# Side-chain replacements in a minibinder for an FeS cluster biogenesis protein

The target is an FeS cluster biogenesis domain-containing protein from Thermoactinomycetaceae.

Target sequence: MQVLISKEAEQAIQRKIPQESPAVLRLSATDDGCGCGATVLYEFNWDYPRPEDVQIPFYGFTLVYDPDSEVYFDPRVKIDYDPSRDSFTVHSDGQIYLMNIRL

Starting binder sequence: GEELVEVKGVKITKRQVLLMKRVIDYLAKGKMSAEKAWKIARNQFGKKVVDIVEEKMIELIKKNGKLTEERFNEAFLEFVAEAKKELKAAQ

Co-folded model of the target and the binder:
Amino acid sequence: MQVLISKEAEQAIQRKIPQESPAVLRLSATDDGCGCGATVLYEFNWDYPRPEDVQIPFYGFTLVYDPDSEVYFDPRVKIDYDPSRDSFTVHSDGQIYLMNIRL
Amino acid sequence: GEELVEVKGVKITKRQVLLMKRVIDYLAKGKMSAEKAWKIARNQFGKKVVDIVEEKMIELIKKNGKLTEERFNEAFLEFVAEAKKELKAAQ
Repeated sequence: MQVLISKEAEQAIQRKIPQESPAVLRLSATDDGCGCGATVLYEFNWDYPRPEDVQIPFYGFTLVYDPDSEVYFDPRVKIDYDPSRDSFTVHSDGQIYLMNIRL
Repeated sequence: GEELVEVKGVKITKRQVLLMKRVIDYLAKGKMSAEKAWKIARNQFGKKVVDIVEEKMIELIKKNGKLTEERFNEAFLEFVAEAKKELKAAQ
């Protein structure tokens, strides 16, 4: 999985790094479906590192995902930032996973 | 709003189609166990549907031998549609 973070999003994340350490930025997907719909719960938030995490380094923070989450994302994931809403969007070219998420 | 795709007259979300395509690709490349792949399918389509799909898939493989990844994906989605129709007709 390739993760592309816009310059604006990277700078916003750097301003929002928690004082408590160590903290990683987690991108996750869990399948809560009861077999009645395509329910995949996506999350984008600060978290504690886990031993199985895949790590993608950025300037000033590390993005992580659990290997089990990878299949729920398209191969190229993009993270953008809207300064007027102080919020992030996590998407691919074909899907929106999260919109208007604040850290 | 979820975008829908029609398979043999049955509507499935585009998200489910893309997810199962990735699951089958991961399974074929050894990145995912068969146990996990079937668990994801059950979470998405329900145990009753997937039990029927599994039986149909086993029978198809017995008759035709190993399938290409593309044919496996096509058969899987077709069998999901068939299973949904069969279960609806049985109610």

All structures and outcomes here are computed predictions, not measurements, and real binding may differ.

Round 1. Once L to Q at position 19 is introduced, the binder is predicted to bind far more weakly. In the starting design, which remains the baseline, L19 in helix 1 rests against V71 and Y72 of a target helix. The variant cannot be placed reliably on the target. A polar amide is probably a poor substitute for leucine on this hydrophobic patch.

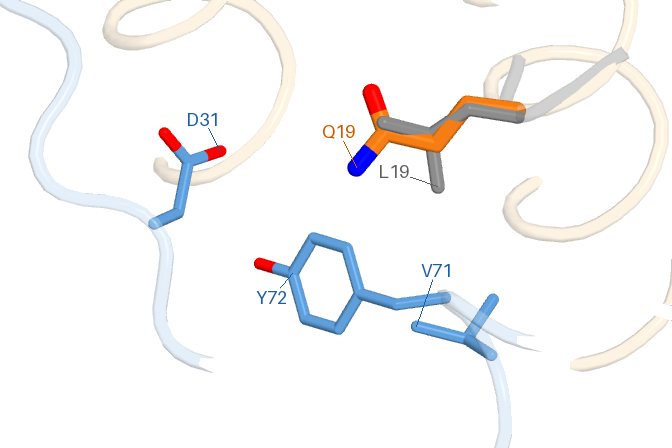
L to Q at position 19, overlaid on the earlier design's pose near target D31, V71 and Y72, with the old side chain gray, the new one orange and target residues blue. Throughout, dashed lines are the polar contacts of just the one model drawn; a bond that most other predictions lack is treated as absent in the text.

Round 2. With R to Y at position 15, predicted binding is stronger than the baseline's. R15, in helix 1, only grazes target A38, Y42 and Q95. Y15 lies against target V40 and Y42 and hydrogen bonds to the latter, although the binder's R22 stops packing against target V71. Tyrosine plausibly suits the site by offering both a flat nonpolar face and a hydroxyl. This design becomes the baseline.

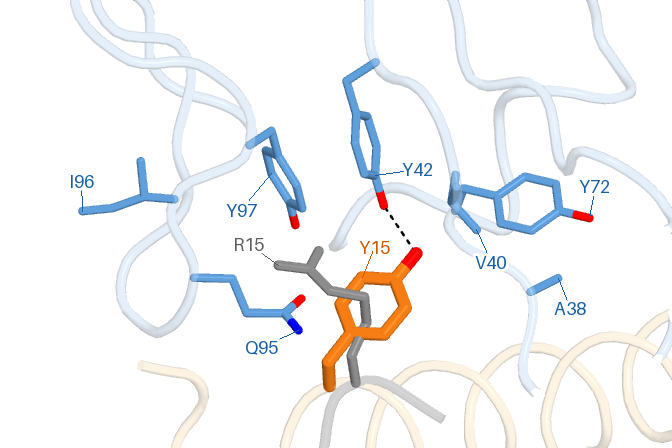
R to Y at position 15, with target residues including A38, V40, Y42 and Q95.

Round 3. For L to M at position 18, N to D at position 43 and G to N at position 46, predicted binding drops sharply. In the baseline, L18 touches target Q95, N43 in helix 2 sits against target D31 and G33 and hydrogen bonds to D31, and the loop residue G46 skims target G35. The variant has no dependable binding mode. Repulsion between D43 and target D31 is one possible cause, but the replacements cannot be separated. None is kept.

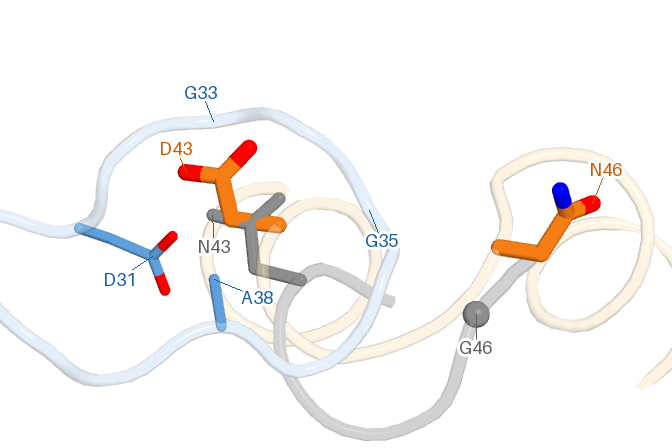
N to D at position 43 and G to N at position 46, near target D31, G33, G35 and A38.

Round 4. Once R to L at position 22, N to L at position 43 and Q to H at position 44 are made, the binder is expected to grip far more loosely. R22, in helix 1, forms a salt bridge with target D74 and hydrogen bonds to the backbone of V71 and F73, while Q44 is only marginally engaged. No convincing complex emerges. Leucine can supply the polar bonds of neither R22 nor N43, which may explain the loss. The baseline stands.

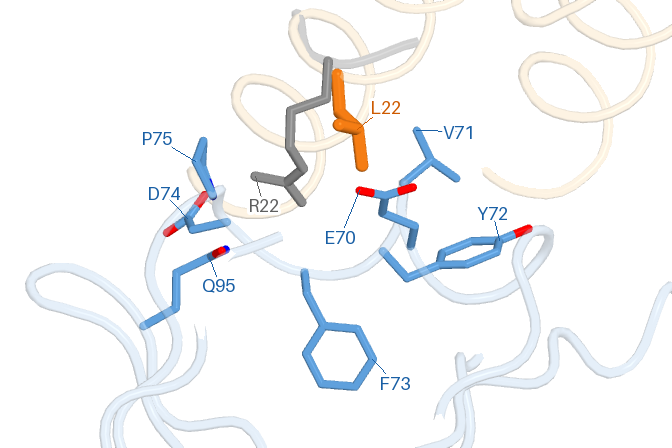
R to L at position 22, overlaid on the earlier design's pose near target V71, F73 and D74.

Round 5. The modeled complex suggests that L to N at position 18, R to N at position 22 and K to R at position 36 together tighten binding. N18 trades packing on target Q95 for a hydrogen bond to D74. N22 gives up the salt bridge and the F73 contacts but hydrogen bonds to D74 and the V71 backbone. In helix 2, R36 keeps lysine's salt bridge with target D68 and adds packing and a bond to that residue's backbone. The gain belongs to the set, which becomes the baseline.

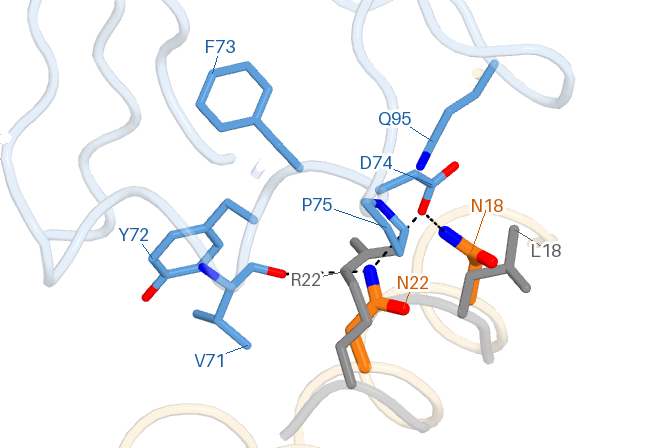
R to N at position 22 and L to N at position 18, near target V71, F73, D74 and Q95.

Round 6. Once R to L at position 36 is introduced, the binder becomes a weaker one in the prediction. Leucine hardly reaches target D68, so the salt bridge, backbone hydrogen bond and packing disappear. A new hydrogen bond from the binder's Y26 to target E70 does not make up the difference. The acidic D68 appears to favor a long, positively charged partner, and R36 stays.

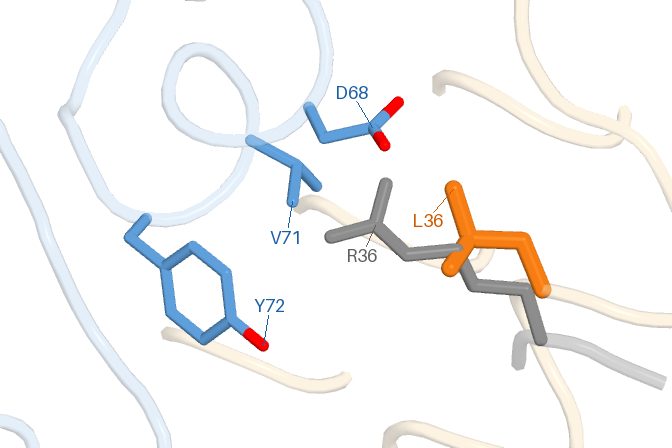
R to L at position 36, with target D68, V71 and Y72.

Round 7. With N to R at position 18, N to R at position 22 and R to L at position 36, predicted binding is far below the baseline's. R18 bonds to target Q95 instead of D74. R22 regains its salt bridge with D74, while L36 offers target D68 only packing. The binder's Y15 also shifts its packing from target Y42 to Q95. The decline exceeds that for L36 alone, so the arginines probably add to the cost. All are discarded.

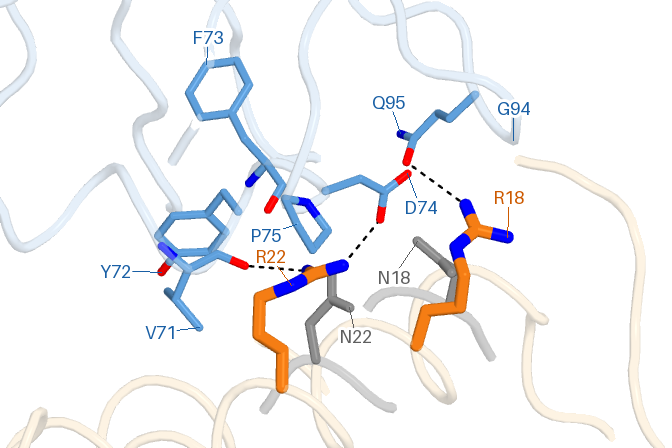
N to R at positions 22 and 18, near target V71, F73, D74 and Q95.

Round 8. For L to M at position 19, Y to R at position 26 and K to F at position 47, expected binding falls steeply. In the baseline, L19 meets target Y72, Y26 in helix 1 covers target E70 and V71, and K47 in helix 3 has no lasting contact. The variant's position on the target is uncertain. Disturbed packing along the target helix is a reasonable guess, though no single replacement can be blamed. The baseline is unchanged.

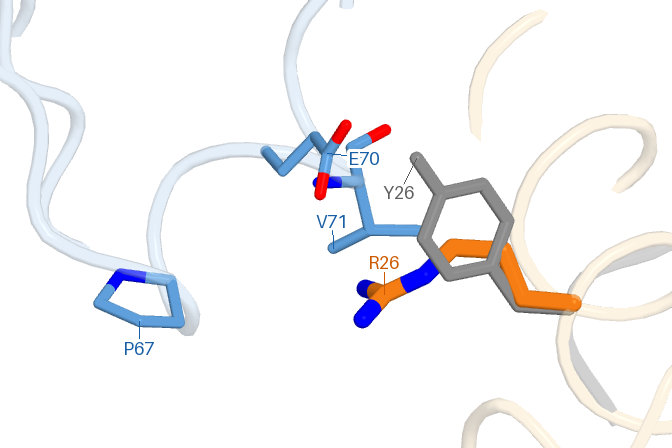
Y to R at position 26, overlaid on the earlier design's pose near target P67, E70 and V71.

Round 9. Once N to R at position 22, Y to H at position 26 and R to K at position 36 are made, the predicted grip is looser than the baseline's. H26 still packs against target E70 and V71, but K36 retains only the salt bridge to D68. R22 pairs with target D74, and the binder's N18 loses its bond to that residue, perhaps because the long arginine competes for the carboxylate. The set is dropped.

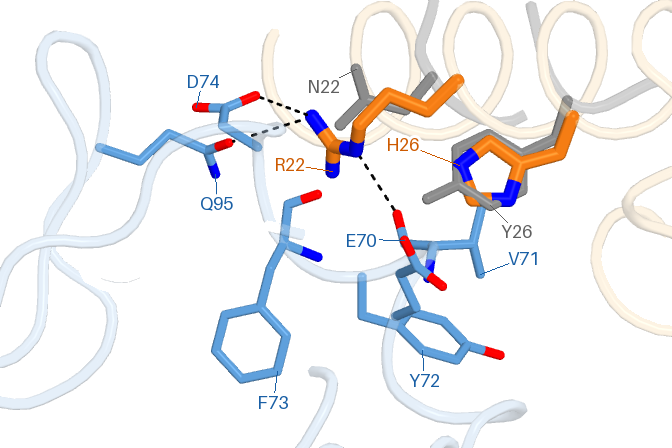
N to R at position 22 and Y to H at position 26, near target E70, V71, F73 and D74.

Round 10. Modeling suggests that Y to N at position 15, R to L at position 36 and I to V at position 40 greatly loosen binding. No reliable complex is obtained. Asparagine lacks the ring that meets target V40 and Y42, and leucine lacks the charge that pairs with D68. The binder's I40 only brushes target V71 and Y72. Weakening two separate anchors at once probably accounts for the result, and the baseline holds.

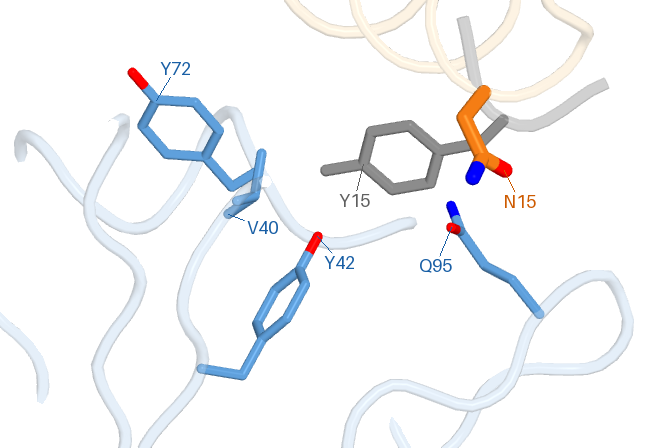
Y to N at position 15, with target V40, Y42, Y72 and Q95.

Round 11. Once N to K at position 22 is introduced, the binder is predicted to be much weaker. N22 links target D74 to the V71 backbone through hydrogen bonds, whereas the lysine variant finds no well-defined placement. A positive charge near D74 is evidently not enough. The branched, planar ends of asparagine and arginine may span these partners in a way that lysine's tip cannot. N22 is retained.

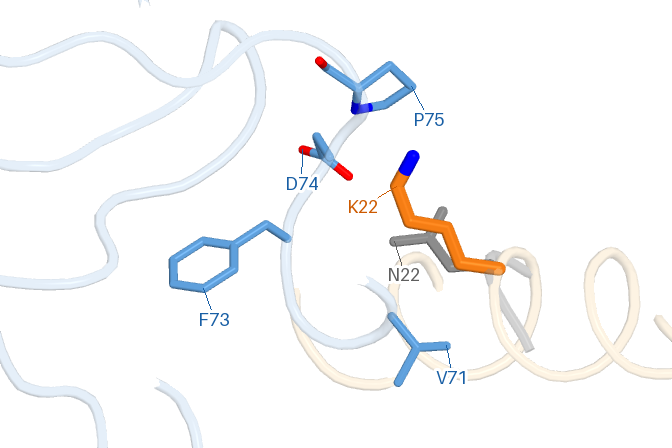
N to K at position 22, with target V71, F73, D74 and P75.

Round 12. With Y to R at position 15, N to R at position 22 and Y to K at position 26, computed binding is far worse than the baseline's. R15 touches target Q95 and abandons V40 and Y42, reversing the gain of round 2. K26 and R22 form salt bridges with target E70 and D74, and L19 picks up target V71, but N18 again loses D74. The added charge pairs seem not to repay the lost ring packing and hydrogen bonds. Nothing is carried forward.

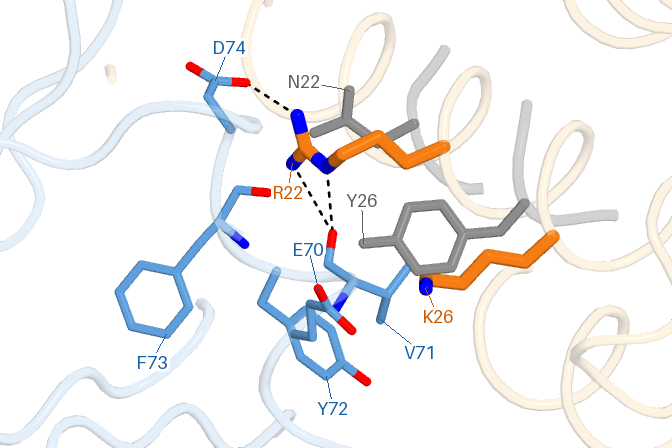
N to R at position 22 and Y to K at position 26, near target E70, V71, F73 and D74.

Round 13. For N to R at position 22, Y to M at position 26 and K to A at position 47, predicted binding goes down heavily. M26 keeps the packing on target E70 and V71, and position 47 stays away from the interface. Y15 gains target Q95 and L19 gains V71, yet the bond from N18 to D74 once more vanishes as R22 engages that aspartate. The contacts do not fully explain so large a decline. The baseline remains.

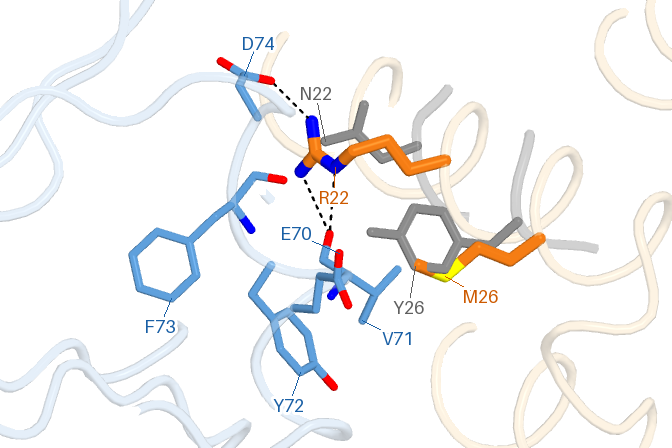
N to R at position 22 and Y to M at position 26, near target E70, V71, F73 and D74.

Round 14. Once Q to E at position 44 is made, the binder is expected to hold the target far more loosely. Q44, in helix 2, lies lightly against target D31, G37 and V40. Glutamate has nearly the same shape but puts a negative charge beside D31, and the binder's Y15 loses its packing on V40. Repulsion is the likely cause, showing that a lightly engaged position can still matter. Q44 stays.

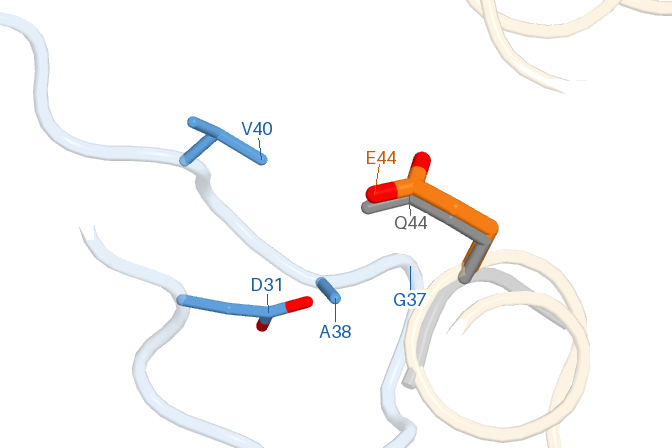
Q to E at position 44, with target D31, G37, A38 and V40.

Round 15. The modeled complex suggests that N to W at position 43 loosens binding severely. Like asparagine, tryptophan packs against target D31 and G33, and its backbone adds a hydrogen bond to the G37 backbone. These contacts do not account for the loss. The bulky indole may simply fit this glycine-rich target loop poorly. N43 is kept.

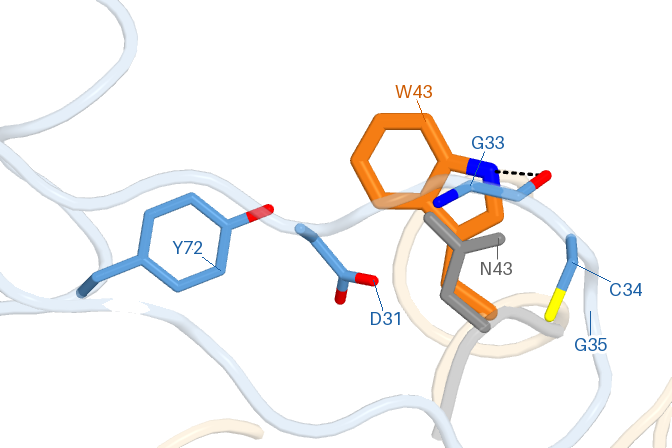
N to W at position 43, with target residues including D31, G33 and G35.

Round 16. Once R to K at position 42 is introduced, the binder is predicted to be neither appreciably tighter nor weaker. Both side chains, in helix 2, only skirt target G35. Exchanging one positive residue for another at the rim presumably leaves the interface much as it was, and the baseline keeps R42.

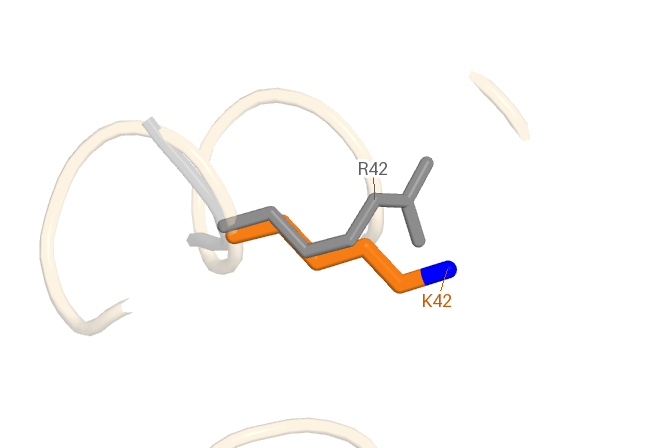
R to K at position 42, with no target residue near enough to be drawn.

Round 17. With G to T at position 46, predicted binding roughly equals the baseline's. Glycine in this binder loop makes glancing contact with target G35, while threonine packs against target C36. There seems to be room for a small side chain, but the new contact brings no clear benefit and is not adopted.

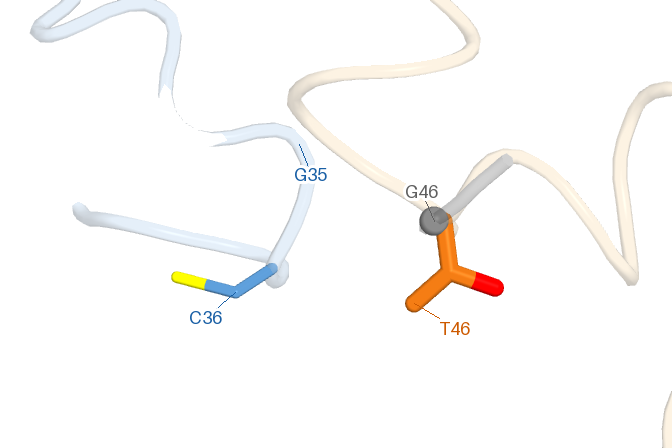
G to T at position 46, with target G35 and C36.

Round 18. For L to V at position 19, expected binding plunges. L19 packs against target Y72, and the valine variant yields no trustworthy complex. Valine is hydrophobic too, but it is shorter, branches next to the backbone and is less suited to a helix. Taken with round 1, this suggests that the site needs leucine's shape as well as its nonpolar character. L19 remains.

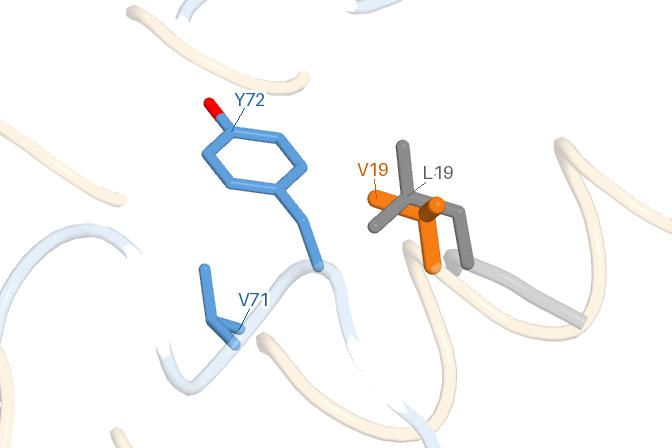
L to V at position 19, with target V71 and Y72.

Round 19. Once Y to F at position 26, I to V at position 61 and N to L at position 73 are made, the binder is predicted to grip more tightly than the baseline. F26 preserves the packing on target E70 and V71 without a hydroxyl, and the binder's loop residue K31 gains a salt bridge with E70. The binder's V61 in helix 3 and L73 in helix 4 make no steady target contact, so any contribution from them is probably indirect. All three are kept, with no way to divide the credit.

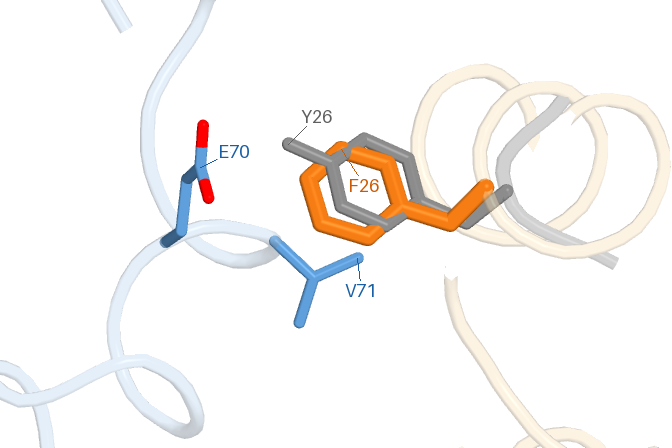
Y to F at position 26, with target E70 and V71.

The round 19 design is the best overall, with a confidently modeled interface and far stronger predicted binding than the start. It combines the replacements of rounds 2, 5 and 19.

Final binder sequence: GEELVEVKGVKITKYQVNLMKNVIDFLAKGKMSAERAWKIARNQFGKKVVDIVEEKMIELVKKNGKLTEERFLEAFLEFVAEAKKELKAAQ

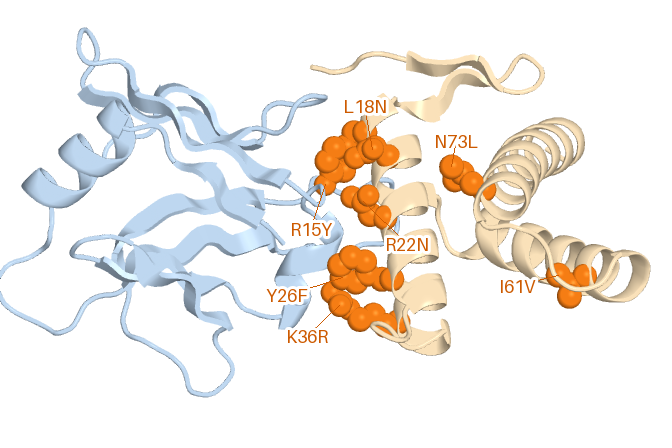
The whole final complex, with the target pale blue, the binder pale orange and side chains that differ from the start as orange spheres.

Against this target, the predictions favor a hydrophobic core of contacts bordered by well-matched polar groups. The binder's L19 meets target Y72, while V23, F26 and M32 cover target V71. Position 19 is best left as leucine, and position 26 does well with a six-membered aromatic ring. Tyrosine at position 15 supplies both packing and a hydrogen bond at target Y42, and also reaches V40 and Q95.

The target's acidic residues call for different partners. D68 is served by arginine at position 36, and E70 by lysine at position 31. At D74, the favored design uses neutral asparagines at positions 18 and 22, the latter also bonding to the V71 and F73 backbone. Along the target loop from D31 to A38, the predictions favor the neutral amides N43 and Q44, whose backbones bond to the loop as well. Positions 42 and 46 tolerate the modest changes tried.

The predictions disfavor glutamine or valine at position 19, lysine at 22, leucine at 36, tryptophan at 43 and a negative charge at 44. Arginine at 22 also fares poorly in every combination tried after round 5, though never alone. An extra salt bridge or contact is therefore no guarantee of better predicted binding, particularly when it displaces an existing one.